The target is a CopC domain-containing protein.

Target sequence: MNIAISSEMKTYVARILVAGTGIVGLAAPAWAHAHLKTSMPMTGSTVQASPTRISMDFTEGLELAFSGVSITDNRGAPVSLSEPVLGAPDDTELSAAFIKPLMPGRYSVAWHALSKDGHKTEGKYDFSVAP

Starting minibinder sequence: MREQILAVFREFLSYFPDEATAARLYRLFEANVDALFRSPAKFRALKKVMRKVGREAGVAAHKTEHIIRRLSRYHRAIQAQ

Computed backbone of the complex, before any changes:
Amino acid sequence: MNIAISSEMKTYVARILVAGTGIVGLAAPAWAHAHLKTSMPMTGSTVQASPTRISMDFTEGLELAFSGVSITDNRGAPVSLSEPVLGAPDDTELSAAFIKPLMPGRYSVAWHALSKDGHKTEGKYDFSVAP
Amino acid sequence: MREQILAVFREFLSYFPDEATAARLYRLFEANVDALFRSPAKFRALKKVMRKVGREAGVAAHKTEHIIRRLSRYHRAIQAQ
Repeated sequence: MNIAISSEMKTYVARILVAGTGIVGLAAPAWAHAHLKTSMPMTGSTVQASPTRISMDFTEGLELAFSGVSITDNRGAPVSLSEPVLGAPDDTELSAAFIKPLMPGRYSVAWHALSKDGHKTEGKYDFSVAP
Repeated sequence: MREQILAVFREFLSYFPDEATAARLYRLFEANVDALFRSPAKFRALKKVMRKVGREAGVAAHKTEHIIRRLSRYHRAIQAQ
């Protein structure tokens, strides 16, 4: 009993000391927040044909209940998307299908994400479909 | 029916001892309530989150399940539209 308690206390104290160093240059890993890594279509790109899906890969796994994507066309009208789904690895991909083919033009993507460890992030980007 | 759904979720949050946690959960729920109840996948995910945060807050499981049953009736009603 005492040996097990002592071992757990050493591990706990070591974690506290690392967290308590206060050194500004030691970055806490940003992976606690879900940041957009890549997307298809890529941010700022022009695609030559209407995509069938939008997909976004994040640095962290998401909670689907509180994560989502919306898209508007260049007139501000909403673009219809299927129900969003999470994908591999570890729920880091958020994707949805376009219900109708996209007409040529610029599209604005707005996403919001809640990481599995409870951090909210959001972002916007554009892509275009060529004439 | 949106206001009725929000009231049921507030009743769930009234079981939480930490007001800051409850307030944060309410804001998340309110911002997403329409999507949560339109989407079967999102509603399933909501139930899992409610069970998880309820346990973490010390809410008795039967209280969480009672709230889930009441919310599930609204979800089914919206799906039938």

All structures and binding outcomes described here are computational predictions, and none has been measured.

What does K42I, in the binder's third helix, do to the starting design? Predicted binding is much weaker, so the start remains the reference, the design to beat. Binder Lys42 lies against target Leu64 and hydrogen-bonds to the backbone of target Ser67. An isoleucine side chain cannot make that bond, which may be why the variant has no reliable modelled pose.

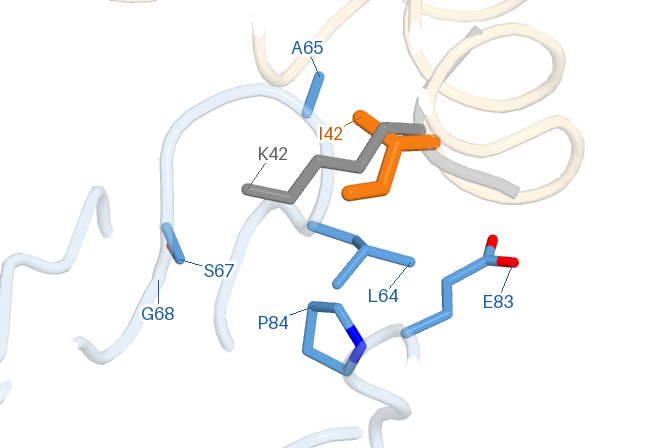
K42I on the reference pose, with the old side chain gray, the new one orange, and target residues including Leu64 and Ser67 blue. In every panel, a dashed line is a polar contact in that particular model; the text goes by what most predictions agree on, which may be fewer bonds.

How does A45S, a turn further along that helix, fare? This variant is expected to be a stronger binder and becomes the reference. Like alanine, binder Ser45 nestles against target Leu64 and Ala65, but it also hydrogen-bonds to their backbone, suggesting that a small hydroxyl suits this loop. The pose shifts, bringing binder Val49 against target Glu63 and letting binder Lys52 bond to the backbone of target Lys116.

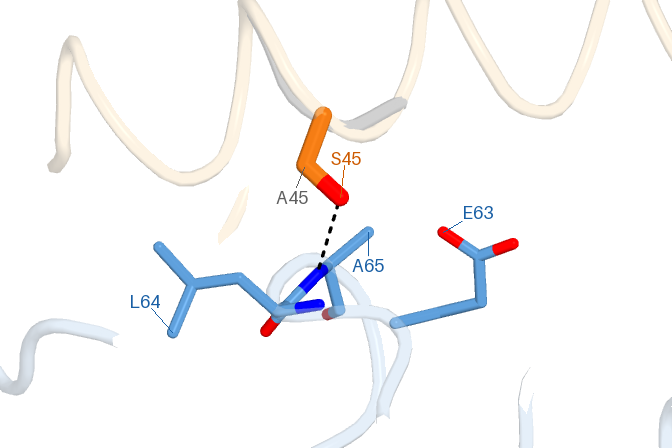
A45S on the variant's pose, beside target Glu63, Leu64 and Ala65.

What follows from L36I in the second helix? Predicted binding is stronger, and the swap is carried forward with A45S. Both side chains touch target Ala65 and Phe66, but the binder resettles: its Asn32 gains a hydrogen bond to target His112, and its Leu46 meets target Phe66. Isoleucine branches closer to the backbone, so it may help by changing how the helices sit.

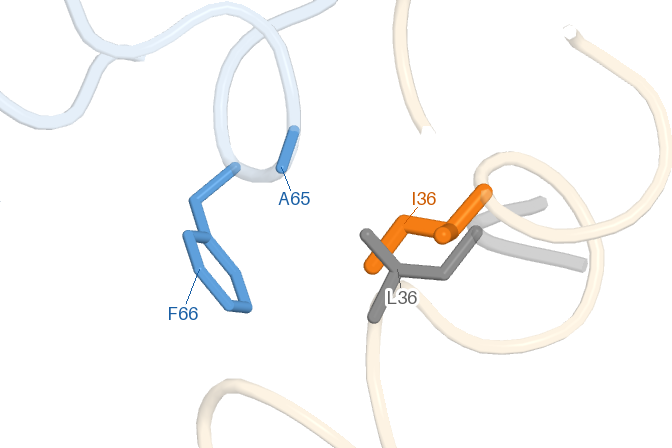
L36I beside target Ala65 and Phe66.

Does R27W, also in the second helix, make a difference? Predicted binding is about the same, and the reference stands. Neither arginine nor tryptophan keeps a lasting contact with the target here. A shift in pose brings binder Leu28 against target Leu114, without evident benefit.

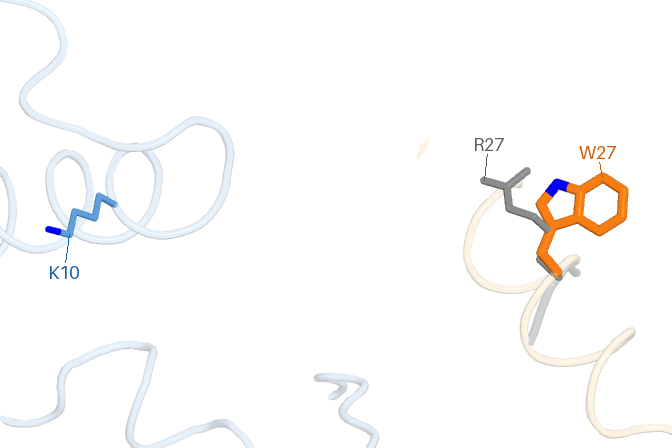
R27W shown with target Lys10.

What happens with N32V, further along the second helix? The variant is expected to be a much weaker binder and is set aside. Binder Asn32 rests on target Phe66 and hydrogen-bonds to target His112, whereas the valine variant cannot be placed with confidence. Valine has no polar group to offer the histidine, a plausible cause.

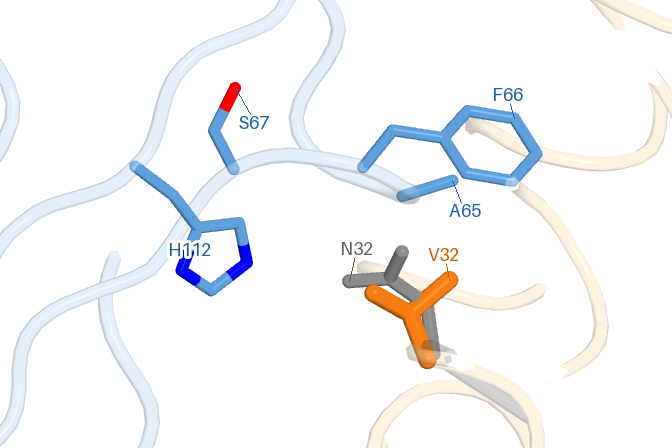
N32V on the reference pose, near target Phe66 and His112.

How do the third-helix swaps S45Y/V49R work out together? Predicted binding is far weaker, and neither is kept. In the reference, binder Ser45 bonds to the backbone of target Leu64 and Ala65, while binder Val49 touches target Glu63 and Phe66. With both enlarged, no dependable pose emerges. Crowding is a likely reason, though this variant alone cannot assign it to either swap.

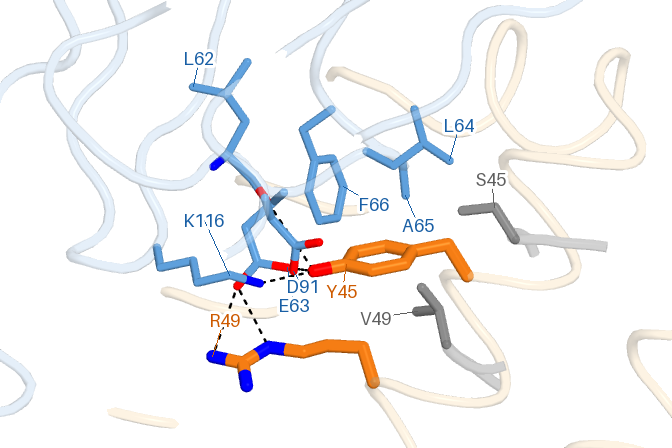
S45Y/V49R with target Glu63, Leu64, Ala65, Phe66 and Lys116.

What is the effect of K42L? A much weaker binder is expected, so lysine stays. In the current reference, binder Lys42 runs along target Leu64, Ala65 and Pro84 and bonds to the backbone of target Ser67. Leucine offers hydrocarbon surface but lacks the reach and the amino group that appear to matter here, and the variant's placement is uncertain.

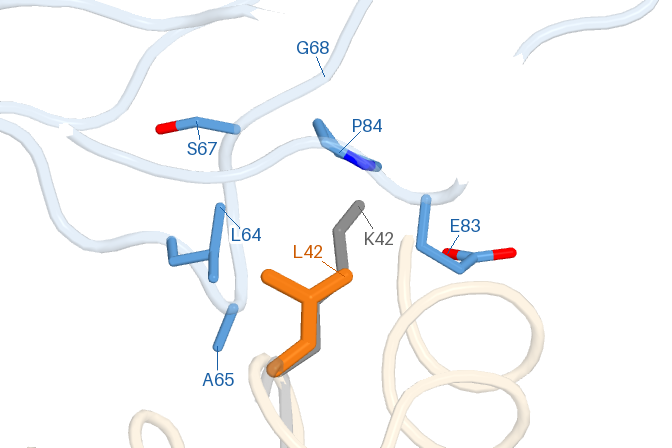
K42L on the reference pose, among target Leu64, Ala65, Ser67 and Pro84.

Where does the second-helix pair N32A/I36Y lead? Predicted binding is much weaker, leaving the reference unchanged. Alanine removes the group that bonds to target His112, while tyrosine puts a large ring where binder Ile36 fits against target Ala65 and Phe66. No convincing complex is modelled, and either swap, or both, could be responsible.

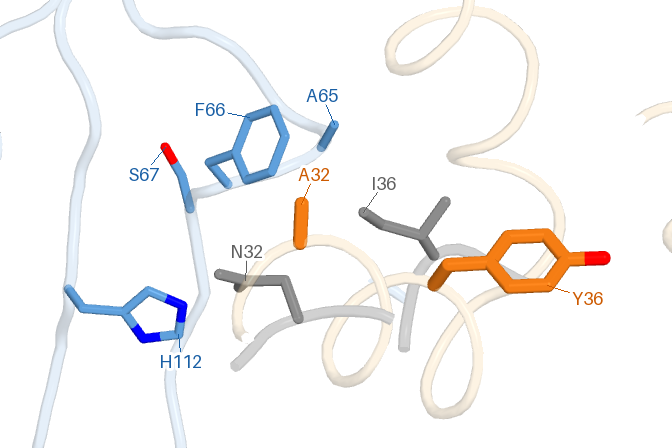
N32A/I36Y on the reference pose, with target Ala65, Phe66 and His112.

And L25Y/R27E, earlier in the same helix? This variant is expected to be a stronger binder, and both swaps join the reference. Binder Leu25 has no steady target contact, Tyr25 only grazes target Gly118, and position 27 has no lasting partner before or after. The pose shifts, however, so that binder Leu28 meets target Leu114 and Lys120, and binder Phe29 meets target Phe66. The gain may come from this indirect packing, but neither swap can be credited alone.

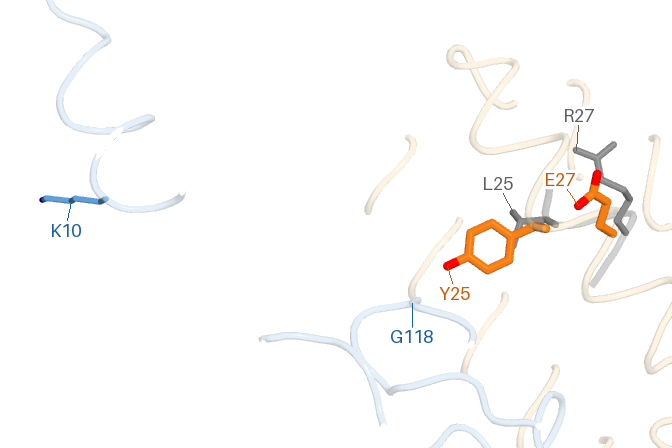
L25Y/R27E shown with target Lys10 and Gly118.

What does S45Y do on its own? Predicted binding is far weaker, so serine is retained. Binder Ser45 sits within bonding distance of the backbone of target Leu64 and Ala65, and the tyrosine variant finds no trustworthy pose. Since alanine is also accommodated here, the space is probably too tight for a ring. This swap alone could account for the result of S45Y/V49R.

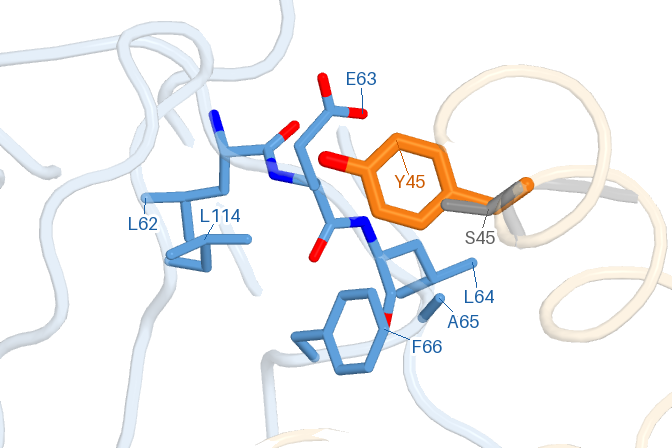
S45Y on the reference pose, near target Glu63, Leu64, Ala65 and Phe66.

How does K42V compare with the reference? It is expected to be a much weaker binder and is dropped. Binder Val42 still touches target Leu64 and Ala65, but loses lysine's contact with target Pro84 and its bond to the Ser67 backbone. Elsewhere, binder Ile36 leaves target Ala65, binder Arg38 meets target Glu83, and binder Lys48 comes near the similarly charged target Lys116. A short nonpolar side chain seems to do only part of lysine's job.

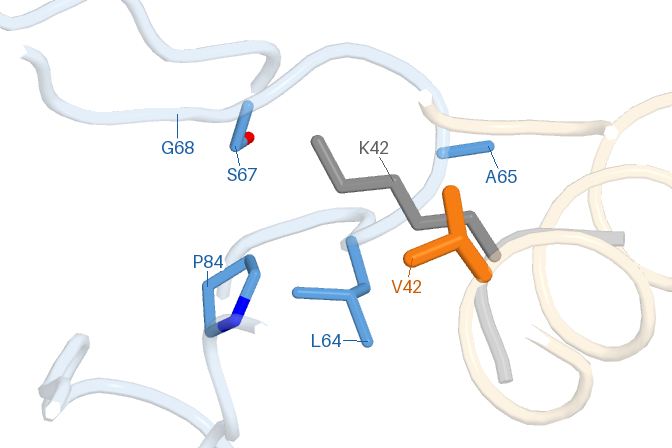
K42V with target Leu64, Ala65, Ser67 and Pro84.

What comes of N32M? Predicted binding is much weaker, and asparagine stays. Methionine could in principle lie against target Phe66, but it cannot reproduce asparagine's hydrogen bond to target His112, and the modelled pose is unreliable. With valine faring similarly, the position appears to need a compact polar group.

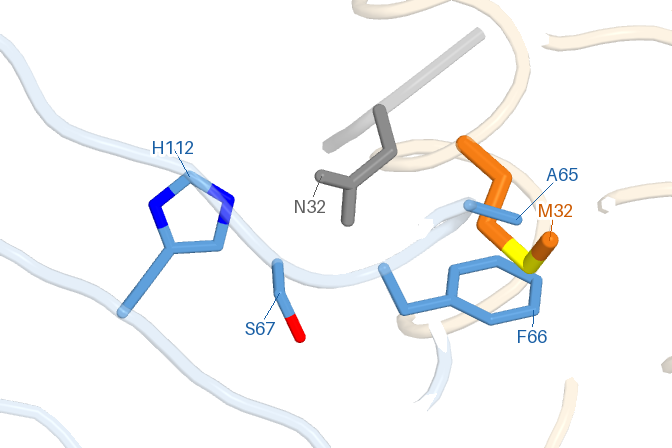
N32M on the reference pose, beside target Phe66 and His112.

How does V49R fare by itself? A weaker binder is expected, so valine remains. Binder Val49 touches target Glu63 and Phe66. Arginine gives up Phe66, forming a salt bridge with Glu63 and a hydrogen bond to the backbone of target Lys116. Binder Lys52 loses those same polar interactions, and binder Phe29 also parts from Phe66. Arginine thus seems to take over a neighbour's partners at the cost of nonpolar packing.

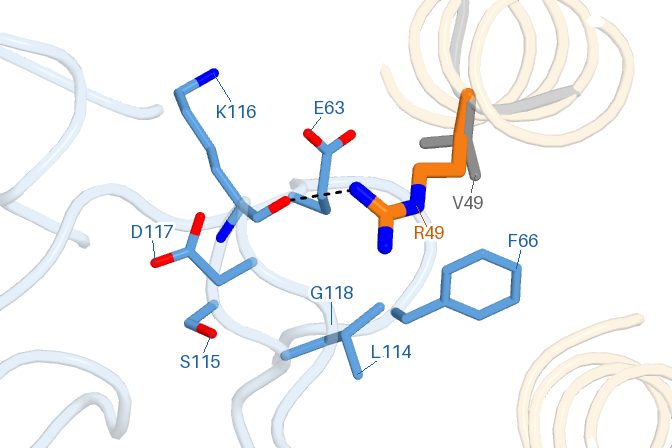
V49R on the variant's pose, with target Glu63, Phe66 and Lys116.

What about K52L, further along the third helix? Predicted binding is far weaker, and the swap is not kept. Binder Lys52 pairs its charge with target Glu63 and hydrogen-bonds to the backbone of target Lys116. Leucine's side chain can do neither, which may contribute to the lack of a well-defined pose.

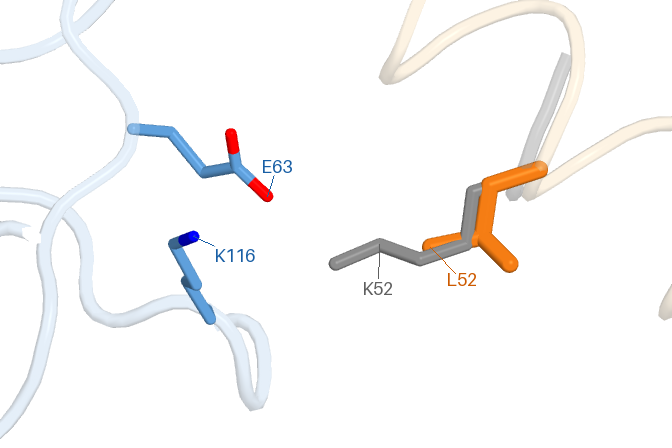
K52L on the reference pose, near target Glu63 and Lys116.

What does K52R do at that position? The variant is expected to be a weaker binder, so the reference holds. Binder Arg52 preserves the salt bridge with target Glu63, but the pose shifts and the bond to the backbone of target Lys116 disappears. Positive charge alone appears insufficient, and lysine's smaller tip may fit better between the two partners.

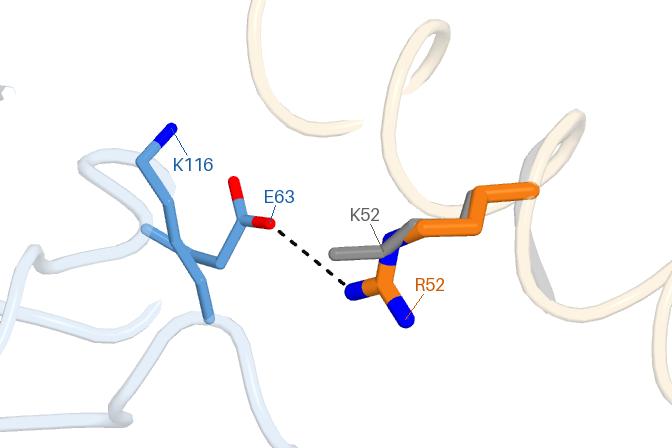
K52R on the variant's pose, with target Glu63 and Lys116.

How does the design respond to F29Y in the second helix? Predicted binding is much weaker, and phenylalanine is retained. Either ring contacts target Phe66, and in the shifted pose binder Ser39 even gains a hydrogen bond to target Glu83. The added hydroxyl might be awkward to accommodate, but the contacts do not explain the loss.

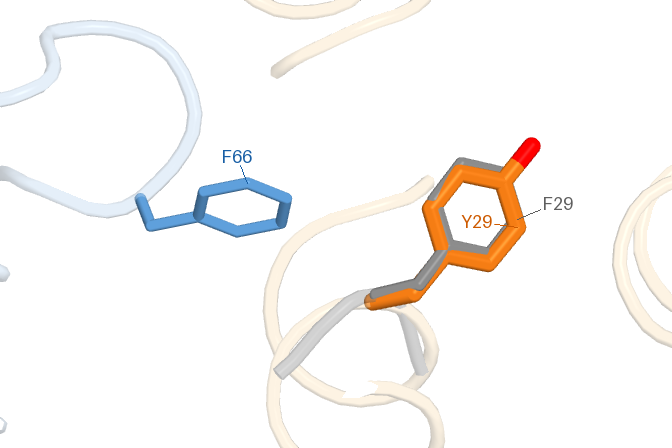
F29Y on the variant's pose, beside target Phe66.

What is the outcome of K52D? A weaker binder is expected, and lysine is kept. Binder Asp52 loses both of lysine's interactions and puts a negative charge near target Glu63, while binder Leu28 slips off target Leu114. Binder Lys48 picks up a salt bridge with Glu63, which may be why reversing the charge costs less than introducing leucine.

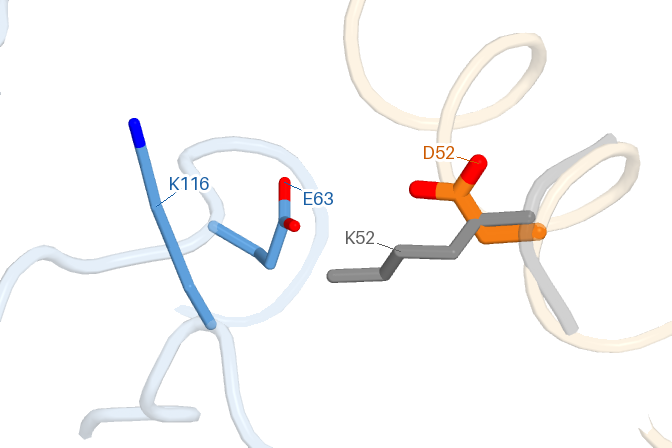
K52D with target Glu63 and Lys116.

What does S39R do in the loop between the second and third helices? Predicted binding is far weaker, so serine stays. Binder Ser39 only brushes target Glu83, while arginine lies against it without forming a salt bridge. Binder Lys42 meanwhile loses target Pro84 and gains a bond to the backbone of target Leu64. Disturbing that lysine may matter, though the contacts do not clearly account for so large an effect.

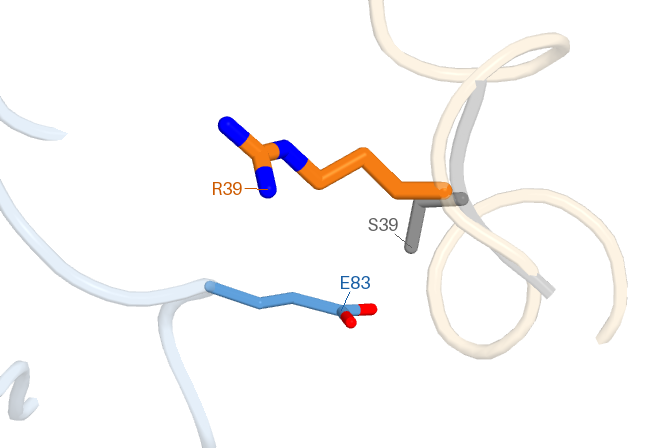
S39R on the variant's pose, next to target Glu83.

How does K42Y turn out? The variant is expected to be a much weaker binder and is not adopted. A rigid ring replaces the flexible chain that follows target Leu64, Ala65 and Pro84 and bonds to the Ser67 backbone, and no credible pose results. Tyrosine can donate a hydrogen bond, so lysine's shape or charge probably matters too.

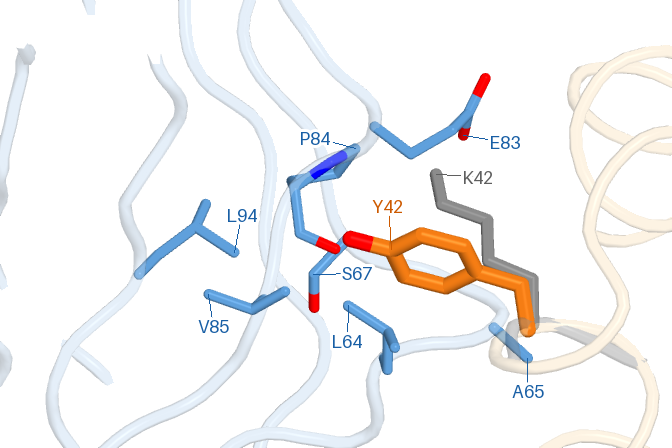
K42Y on the reference pose, among target Leu64, Ala65, Ser67 and Pro84.

The best design overall carries L25Y/R27E/L36I/A45S. Its interface is modelled with confidence, and its predicted binding is much stronger than that of the start.

Final sequence: MREQILAVFREFLSYFPDEATAARYYELFEANVDAIFRSPAKFRSLKKVMRKVGREAGVAAHKTEHIIRRLSRYHRAIQAQ

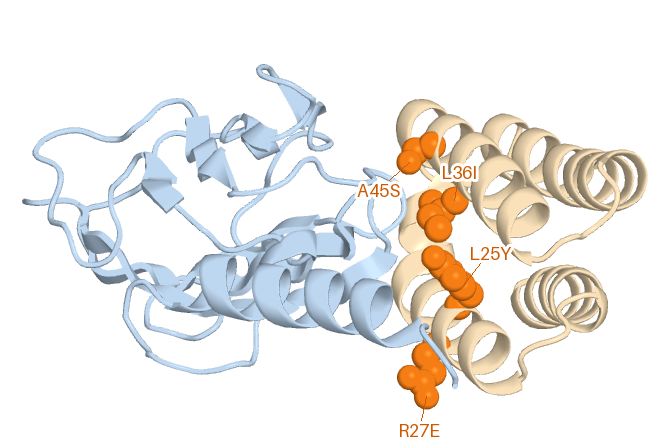
The whole final complex, with the target pale blue, the binder pale orange and the side chains that differ from the start as orange spheres.

Against this target, the predictions favor a binder whose second and third helices fit closely around the target loop from Glu63 to Ser67. Nonpolar side chains at binder Leu28, Phe29, Ile36, Leu46 and Val49 gather around target Phe66. Binder Tyr25 and Glu27 are favored as a pair, although they make little direct contact.

The predictions also favor particular polar side chains on the binder: asparagine at 32 for target His112, lysine at 42 for the backbone of target Ser67, a small serine at 45 for the backbone of target Leu64 and Ala65, and lysine at 52 for target Glu63 and the Lys116 backbone. They argue against nonpolar replacements at binder positions 32, 42 and 52, tyrosine at 29, 42 or 45, aspartate at 52, and arginine at 39, 49 or 52, even where an acidic target residue lies within reach.